The target is a DNA-directed DNA polymerase from Candidatus Thermokryptus mobilis, possibly a single domain of it.

Target sequence: MILTMLTRYFTMLWKLYELKKVESDPKKLANSLQISQYHIKEYLYHLSKFKEAEIKNAFKYLIEADELIKTSPVDEKVVLSQMIYKIIAGGV

Starting minibinder: MSKLGKKQKKLFEKMEKSDISEAIDLAIDFLKENFKELSERQKAGYIMIIYQLAKYEFKEKDNKKLLDETIKRIKDILKEEEKEQ

The predicted pose of the binder on its target:
Amino acid sequence: MILTMLTRYFTMLWKLYELKKVESDPKKLANSLQISQYHIKEYLYHLSKFKEAEIKNAFKYLIEADELIKTSPVDEKVVLSQMIYKIIAGGV
Amino acid sequence: MSKLGKKQKKLFEKMEKSDISEAIDLAIDFLKENFKELSERQKAGYIMIIYQLAKYEFKEKDNKKLLDETIKRIKDILKEEEKEQ
């Protein structure tokens, strides 16, 4: 499910955000997260463009979308589209 | 709402009616057409979403060609925009 993949991706970004506070070597960061050197470069690129608050907001939107899908008779595509829009367009 | 904000809302309205392959194509075209107007965070957001959608299609439908083409199209956009700065 796409929601699960996005949640895993932002979870990885958050883990990387925290690890970068104590480790700057991309090779060591990749090893700690058990991902390839290619993937760590992509995560570091995206992390460099998102502020801490924006990562936290993304989790908020992910959690809200998950709750809505599980508790309501909603169109999942609409819920997911609105969630992604909020993450990219940046809350307001 | 800004002009770009209206374009983004319309993009997502189209994407929600599309299959994943079509949604990827729409998002890539939008990224290319609006690259200079998008903030650095928005560019990264579109790149991330496009990449995750392509990875999902590869995982679910074994569509490696779509994933490879998607990566190439994003790289080409980034190269072309570097030359125009």

Every structure and every effect on binding described here is a computer prediction rather than a measurement.

## Binder position 51

Q: What does Tyr51→Lys do to the starting design?

A: The variant is more likely to bind, by the model, and becomes the reference. On the binder's third helix, Tyr51 only grazes target Tyr38, while lysine grazes target Glu42. A positive charge near that acid may help, though no salt bridge appears. Binder Gln8 also gains contact with target Ala89.

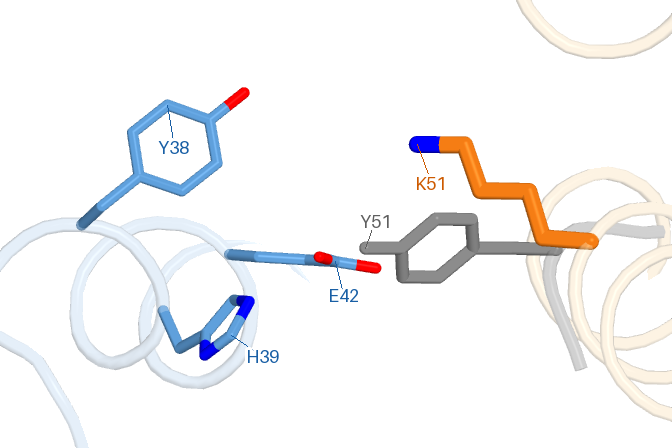
Tyr51→Lys, with the old side chain gray, the new one orange, and target Tyr38, His39 and Glu42 blue. In every panel, a dashed line is a polar contact in that particular model; the text follows the consensus of the predictions, so the two can differ.

## Binder position 12

Q: How does Phe12→Tyr fare in the first helix?

A: The calculation strongly disfavors it. Phe12 lies against target Ser81, Ile84 and Tyr85, and its backbone hydrogen-bonds to Ser81. With tyrosine, the binder cannot be placed reliably. The added hydroxyl may be hard to fit into this largely nonpolar patch.

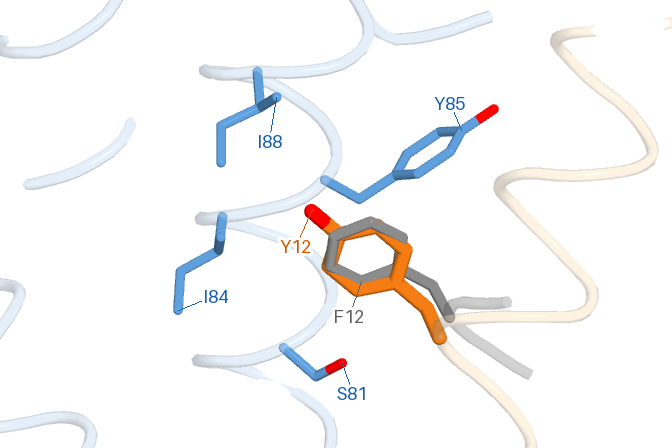
Phe12→Tyr beside target Ser81, Ile84, Tyr85 and Ile88.

## Binder position 16

Q: What follows from Glu16→Leu, further along that helix?

A: By the model, binding becomes less likely. Glutamate rests on target Val78, whereas leucine meets target Ser81, which binder Phe12 no longer packs against. A branched, nonpolar side chain may suit this spot less well than a long one with a polar tip.

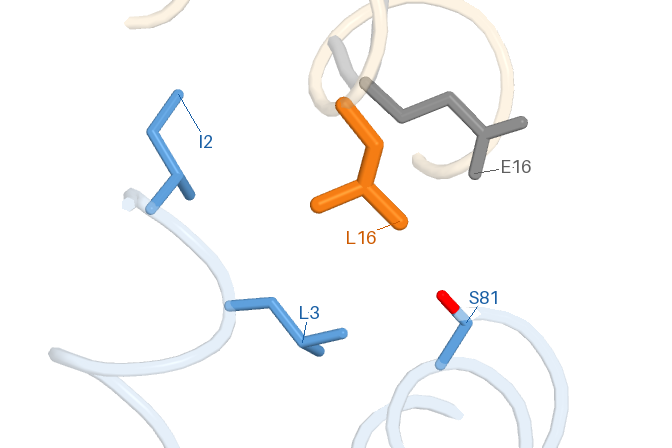
Glu16→Leu near target Ile2, Leu3 and Ser81, with the old binder overlaid on the new pose.

## Binder position 40

Q: What happens with Glu40→Asn in the third helix?

A: This variant is far less likely to bind, by the model. Glu40 forms a salt bridge with target Lys49, which the shorter, neutral asparagine cannot do. The variant's pose is uncertain, so the lost charge is only a possible cause.

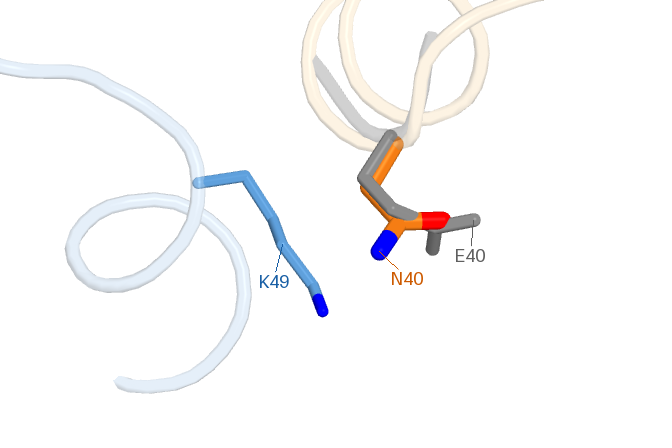
Glu40→Asn near target Lys49, with the variant overlaid on the earlier design's pose.

## Position 16 again

Q: Does reversing the charge with Glu16→Lys matter?

A: The calculation is essentially indifferent, and the reference keeps glutamate. Lysine preserves the contact with target Val78, suggesting that a long, flexible side chain matters more than the sign of its charge. Binder Phe12 again loses target Ser81, so that loss alone is unlikely to explain the leucine result.

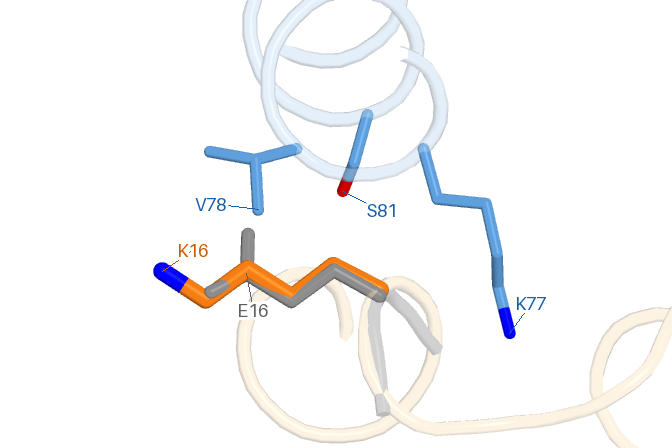
Glu16→Lys beside target Lys77, Val78 and Ser81.

## Binder position 48

Q: What is the effect of Met48→Leu, midway along the third helix?

A: It is favored by the calculation and carried into the reference. Methionine touches target Leu6, Tyr9, Phe10 and His46. Leucine keeps all but Leu6, and binder Gln8 loses target Ala89. The gain may therefore come from fit, since leucine is less flexible and sits well in a helix.

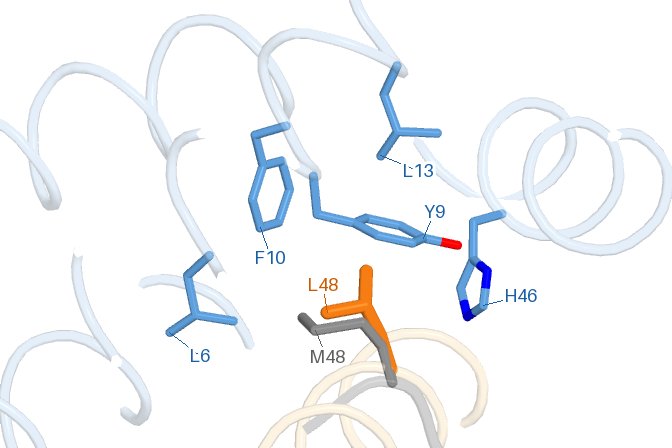
Met48→Leu among target Leu6, Tyr9, Phe10, Leu13 and His46.

## Position 51 again

Q: How does Lys51→Ile compare with the reference?

A: The model makes it much less likely to bind. Both side chains only brush target Glu42, so contacts do not explain the drop. Lysine's advantage over both tyrosine and isoleucine is consistent with a helpful attraction to that acid.

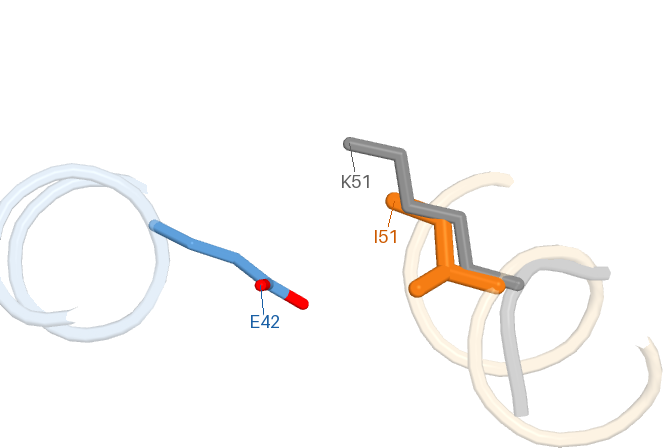
Lys51→Ile near target Glu42.

## Binder position 44

Q: What comes of Ala44→Thr?

A: It is heavily disfavored by the calculation. This third-helix alanine nestles against target Tyr45 and Lys49, and its backbone hydrogen-bonds to target His46. Threonine touches His46 and Lys49 but loses Tyr45 and the hydrogen bond, while binder Ile20 gains target Ile2. Its branched side chain probably crowds a close approach between the helices.

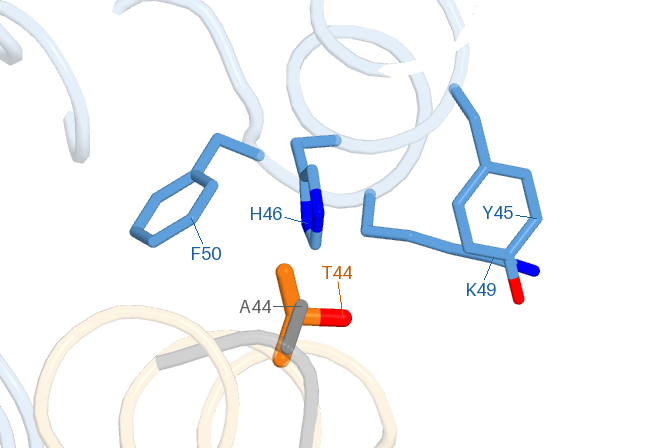
Ala44→Thr beside target Tyr45, His46, Lys49 and Phe50.

## Position 40 again

Q: And Glu40→Tyr?

A: Binding is far less likely, by the model. Glutamate both leans on target Lys49 and pairs with its charge, while tyrosine yields no dependable pose. Neither a small nor a large neutral replacement has served, which suggests a preference for the acid.

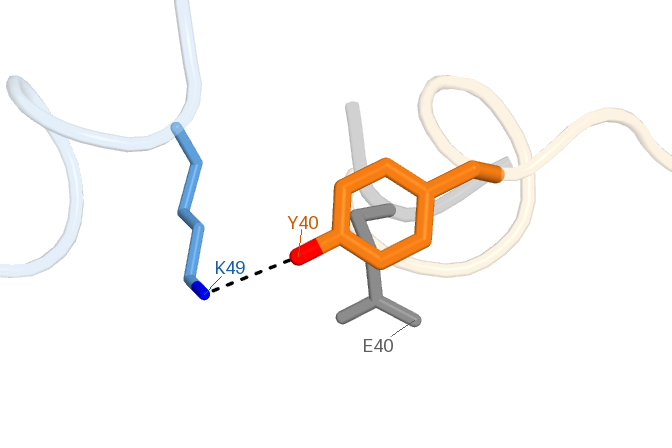
Glu40→Tyr near target Lys49.

## Binder position 45

Q: What does Gly45→Phe bring to the third helix?

A: The calculation comes down firmly against it. Glycine makes only faint contact with target Phe50 and Ile88, and with phenylalanine the complex is poorly defined. The apparent gap is probably too small for a ring.

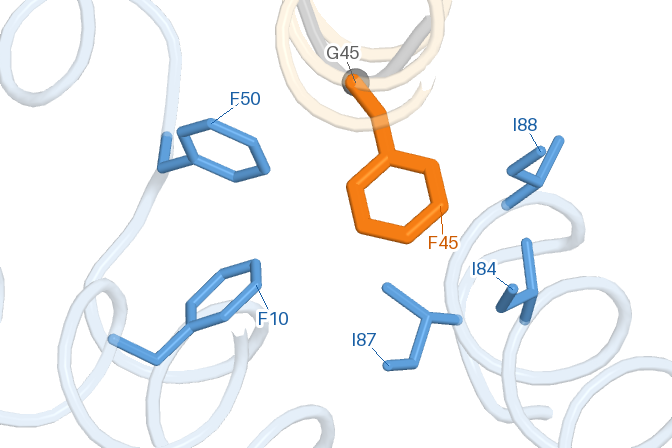
Gly45→Phe among target Phe10, Phe50, Ile84, Ile87 and Ile88.

## Binder position 56

Q: How does the model treat Tyr56→Met, late in the third helix?

A: The variant is less likely to bind, by the model. Both residues cover target Met1, Ile2 and Met5, and binder Gln8 gains target Tyr85, so no lost partner explains the result. A broad, rigid ring may cover this nonpolar surface better than a flexible chain.

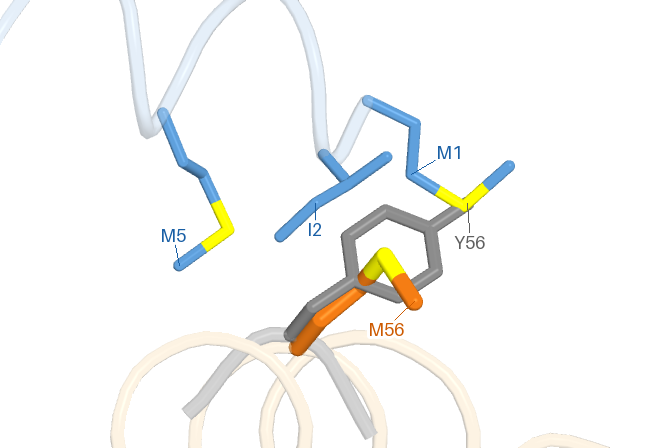
Tyr56→Met beside target Met1, Ile2 and Met5.

## Binder position 9

Q: Does Lys9→Val in the first helix change the prediction?

A: Hardly at all, and the reference retains lysine. Valine turns a glancing contact with target Tyr85 into real packing, but this position seems to contribute little either way.

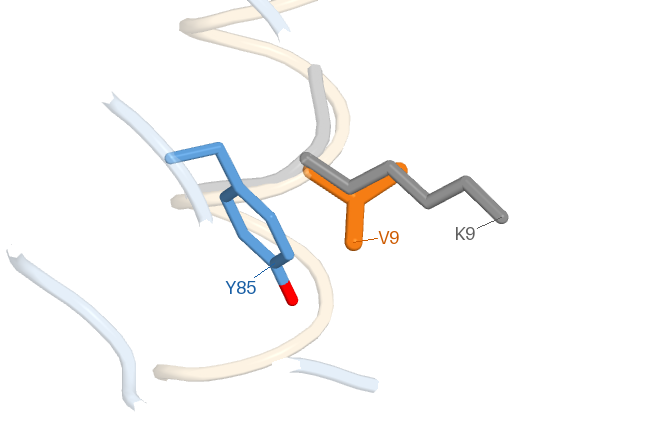
Lys9→Val beside target Tyr85.

## Binder position 52

Q: What about Gln52→Met in the third helix?

A: By the model, it is about as likely to bind as the reference, so glutamine stays. Glutamine rests on target Leu6, and methionine extends this to target Met5 and Tyr9. The wider nonpolar contact brings no clear predicted benefit.

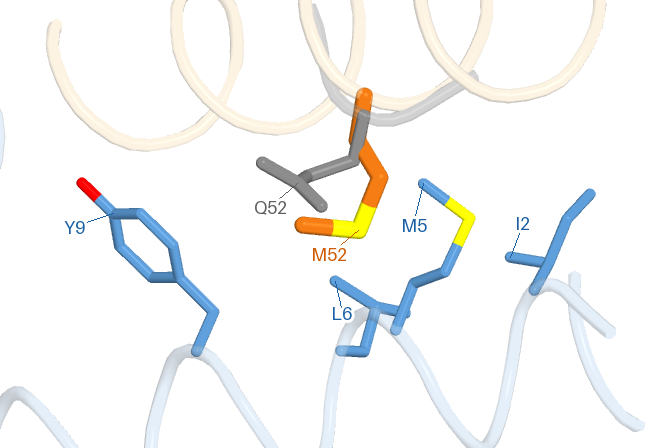
Gln52→Met among target Ile2, Met5, Leu6 and Tyr9.

## Position 12 again

Q: Where does Phe12→Ala leave the design?

A: It is strongly disfavored by the calculation. The ring packs against target Ile84 and Tyr85, whereas alanine scarcely reaches target Ser81 and Tyr85. Binder Gln8 picks up Tyr85 without making up the difference. Taken with the tyrosine result, this suggests the patch needs a large side chain without a polar tip.

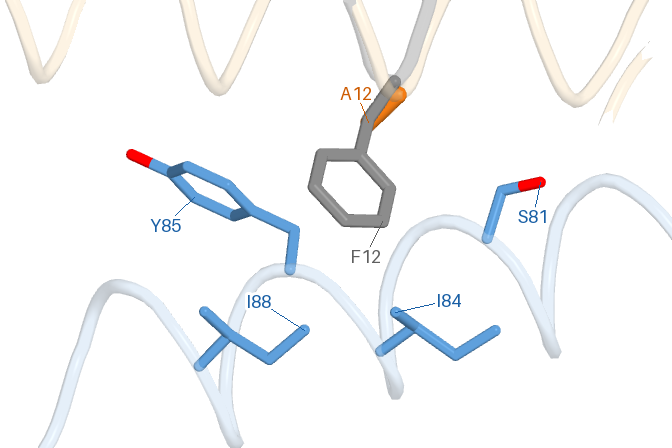
Phe12→Ala beside target Ser81, Ile84, Tyr85 and Ile88.

## Binder position 46

Q: What results from Tyr46→Val?

A: The model rates binding as much less likely. Tyr46 reaches from the third helix to target Ile88, and the valine variant has no trustworthy placement. Valine may be too short to keep that contact, and it is also a poorer helix former.

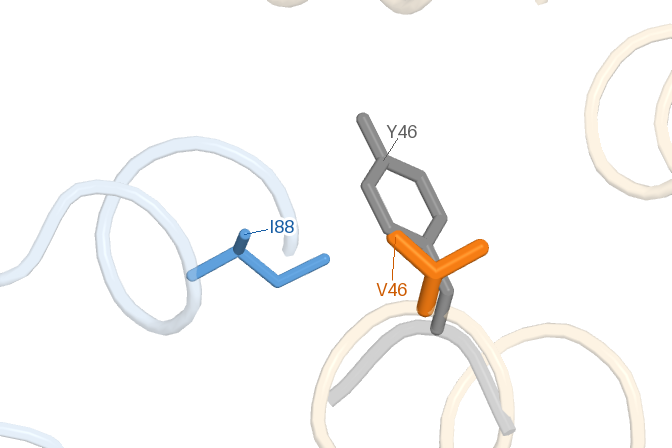
Tyr46→Val near target Ile88.

## Binder position 42

Q: How is Gln42→Ile received, early in the third helix?

A: The calculation favors it, and it becomes the reference. Glutamine touches target Ile88, while isoleucine covers both Ile88 and Ala89, plausibly a better match for these nonpolar residues. Binder Leu48 also gains target Phe50. Binder Glu40 loses its salt bridge to target Lys49, so that bridge alone may not explain the sensitivity of position 40.

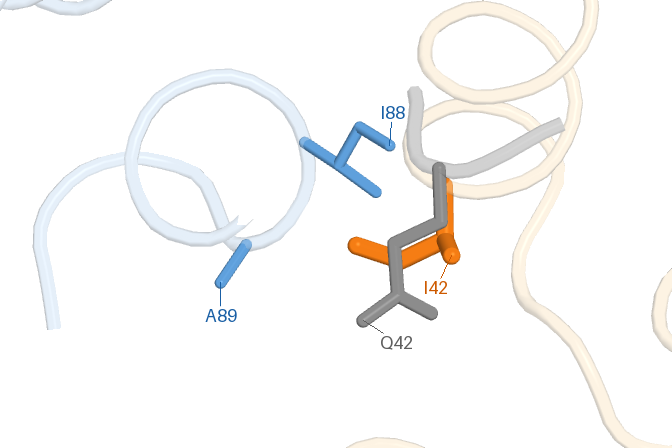
Gln42→Ile beside target Ile88 and Ala89.

## Binder position 53

Q: What does Leu53→Glu do?

A: The variant is far less likely to bind, by the model. This third-helix leucine sits against target Ile2, and with glutamate no convincing pose emerges. Placing a charge against a hydrocarbon side chain is probably costly.

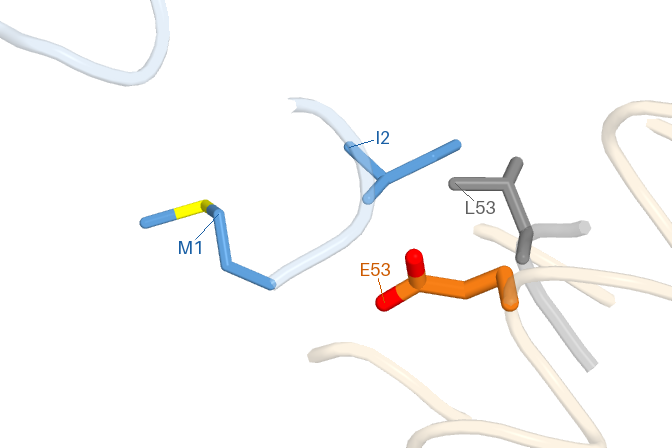
Leu53→Glu near target Met1 and Ile2.

## The resulting design

The best design combines Gln42→Ile/Met48→Leu/Tyr51→Lys. By the model, it is far more likely to bind than the starting design, and its interface is predicted with confidence.

Final sequence: MSKLGKKQKKLFEKMEKSDISEAIDLAIDFLKENFKELSERIKAGYILIIKQLAKYEFKEKDNKKLLDETIKRIKDILKEEEKEQ

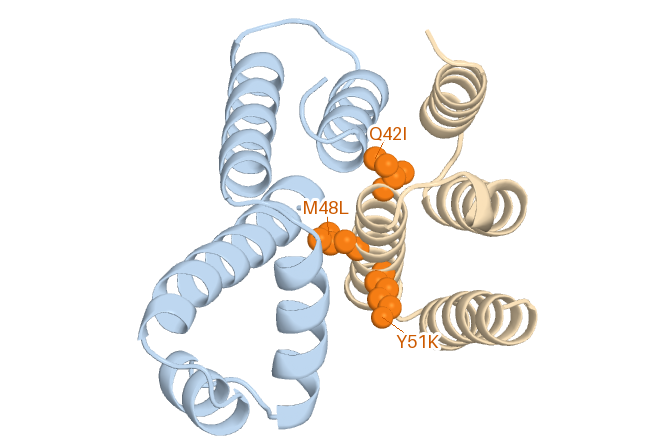
The final complex, with the target pale blue, the binder pale orange, and side chains that differ from the start as orange spheres.

## What the predictions favor

The binder's third helix carries most of the interface, and the predictions favor nonpolar side chains along its contact face. Binder Ile42 and Tyr46 meet target Ile88, Leu48 sits among target Tyr9, Phe10, His46 and Phe50, and Leu53 and Tyr56 cover the start of the target chain. From the first helix, Phe12 lies against target Ile84 and Tyr85. Binder Ile49, on target Leu6, Ile84 and Ile88, and Arg41, paired with target Glu54, also take part, though neither was varied.

On the binder, the calculation prefers small residues at 44 and 45, glutamate at 40, lysine at 51, and a long, polar-tipped side chain at 16. Positions 9 and 52 accept the nonpolar replacements tried, without predicted gain. The predictions advise against adding bulk at 44 or 45, replacing the rings at 12, 46 or 56 with smaller or more flexible groups, and putting a hydroxyl on the ring at 12 or an acid at 53.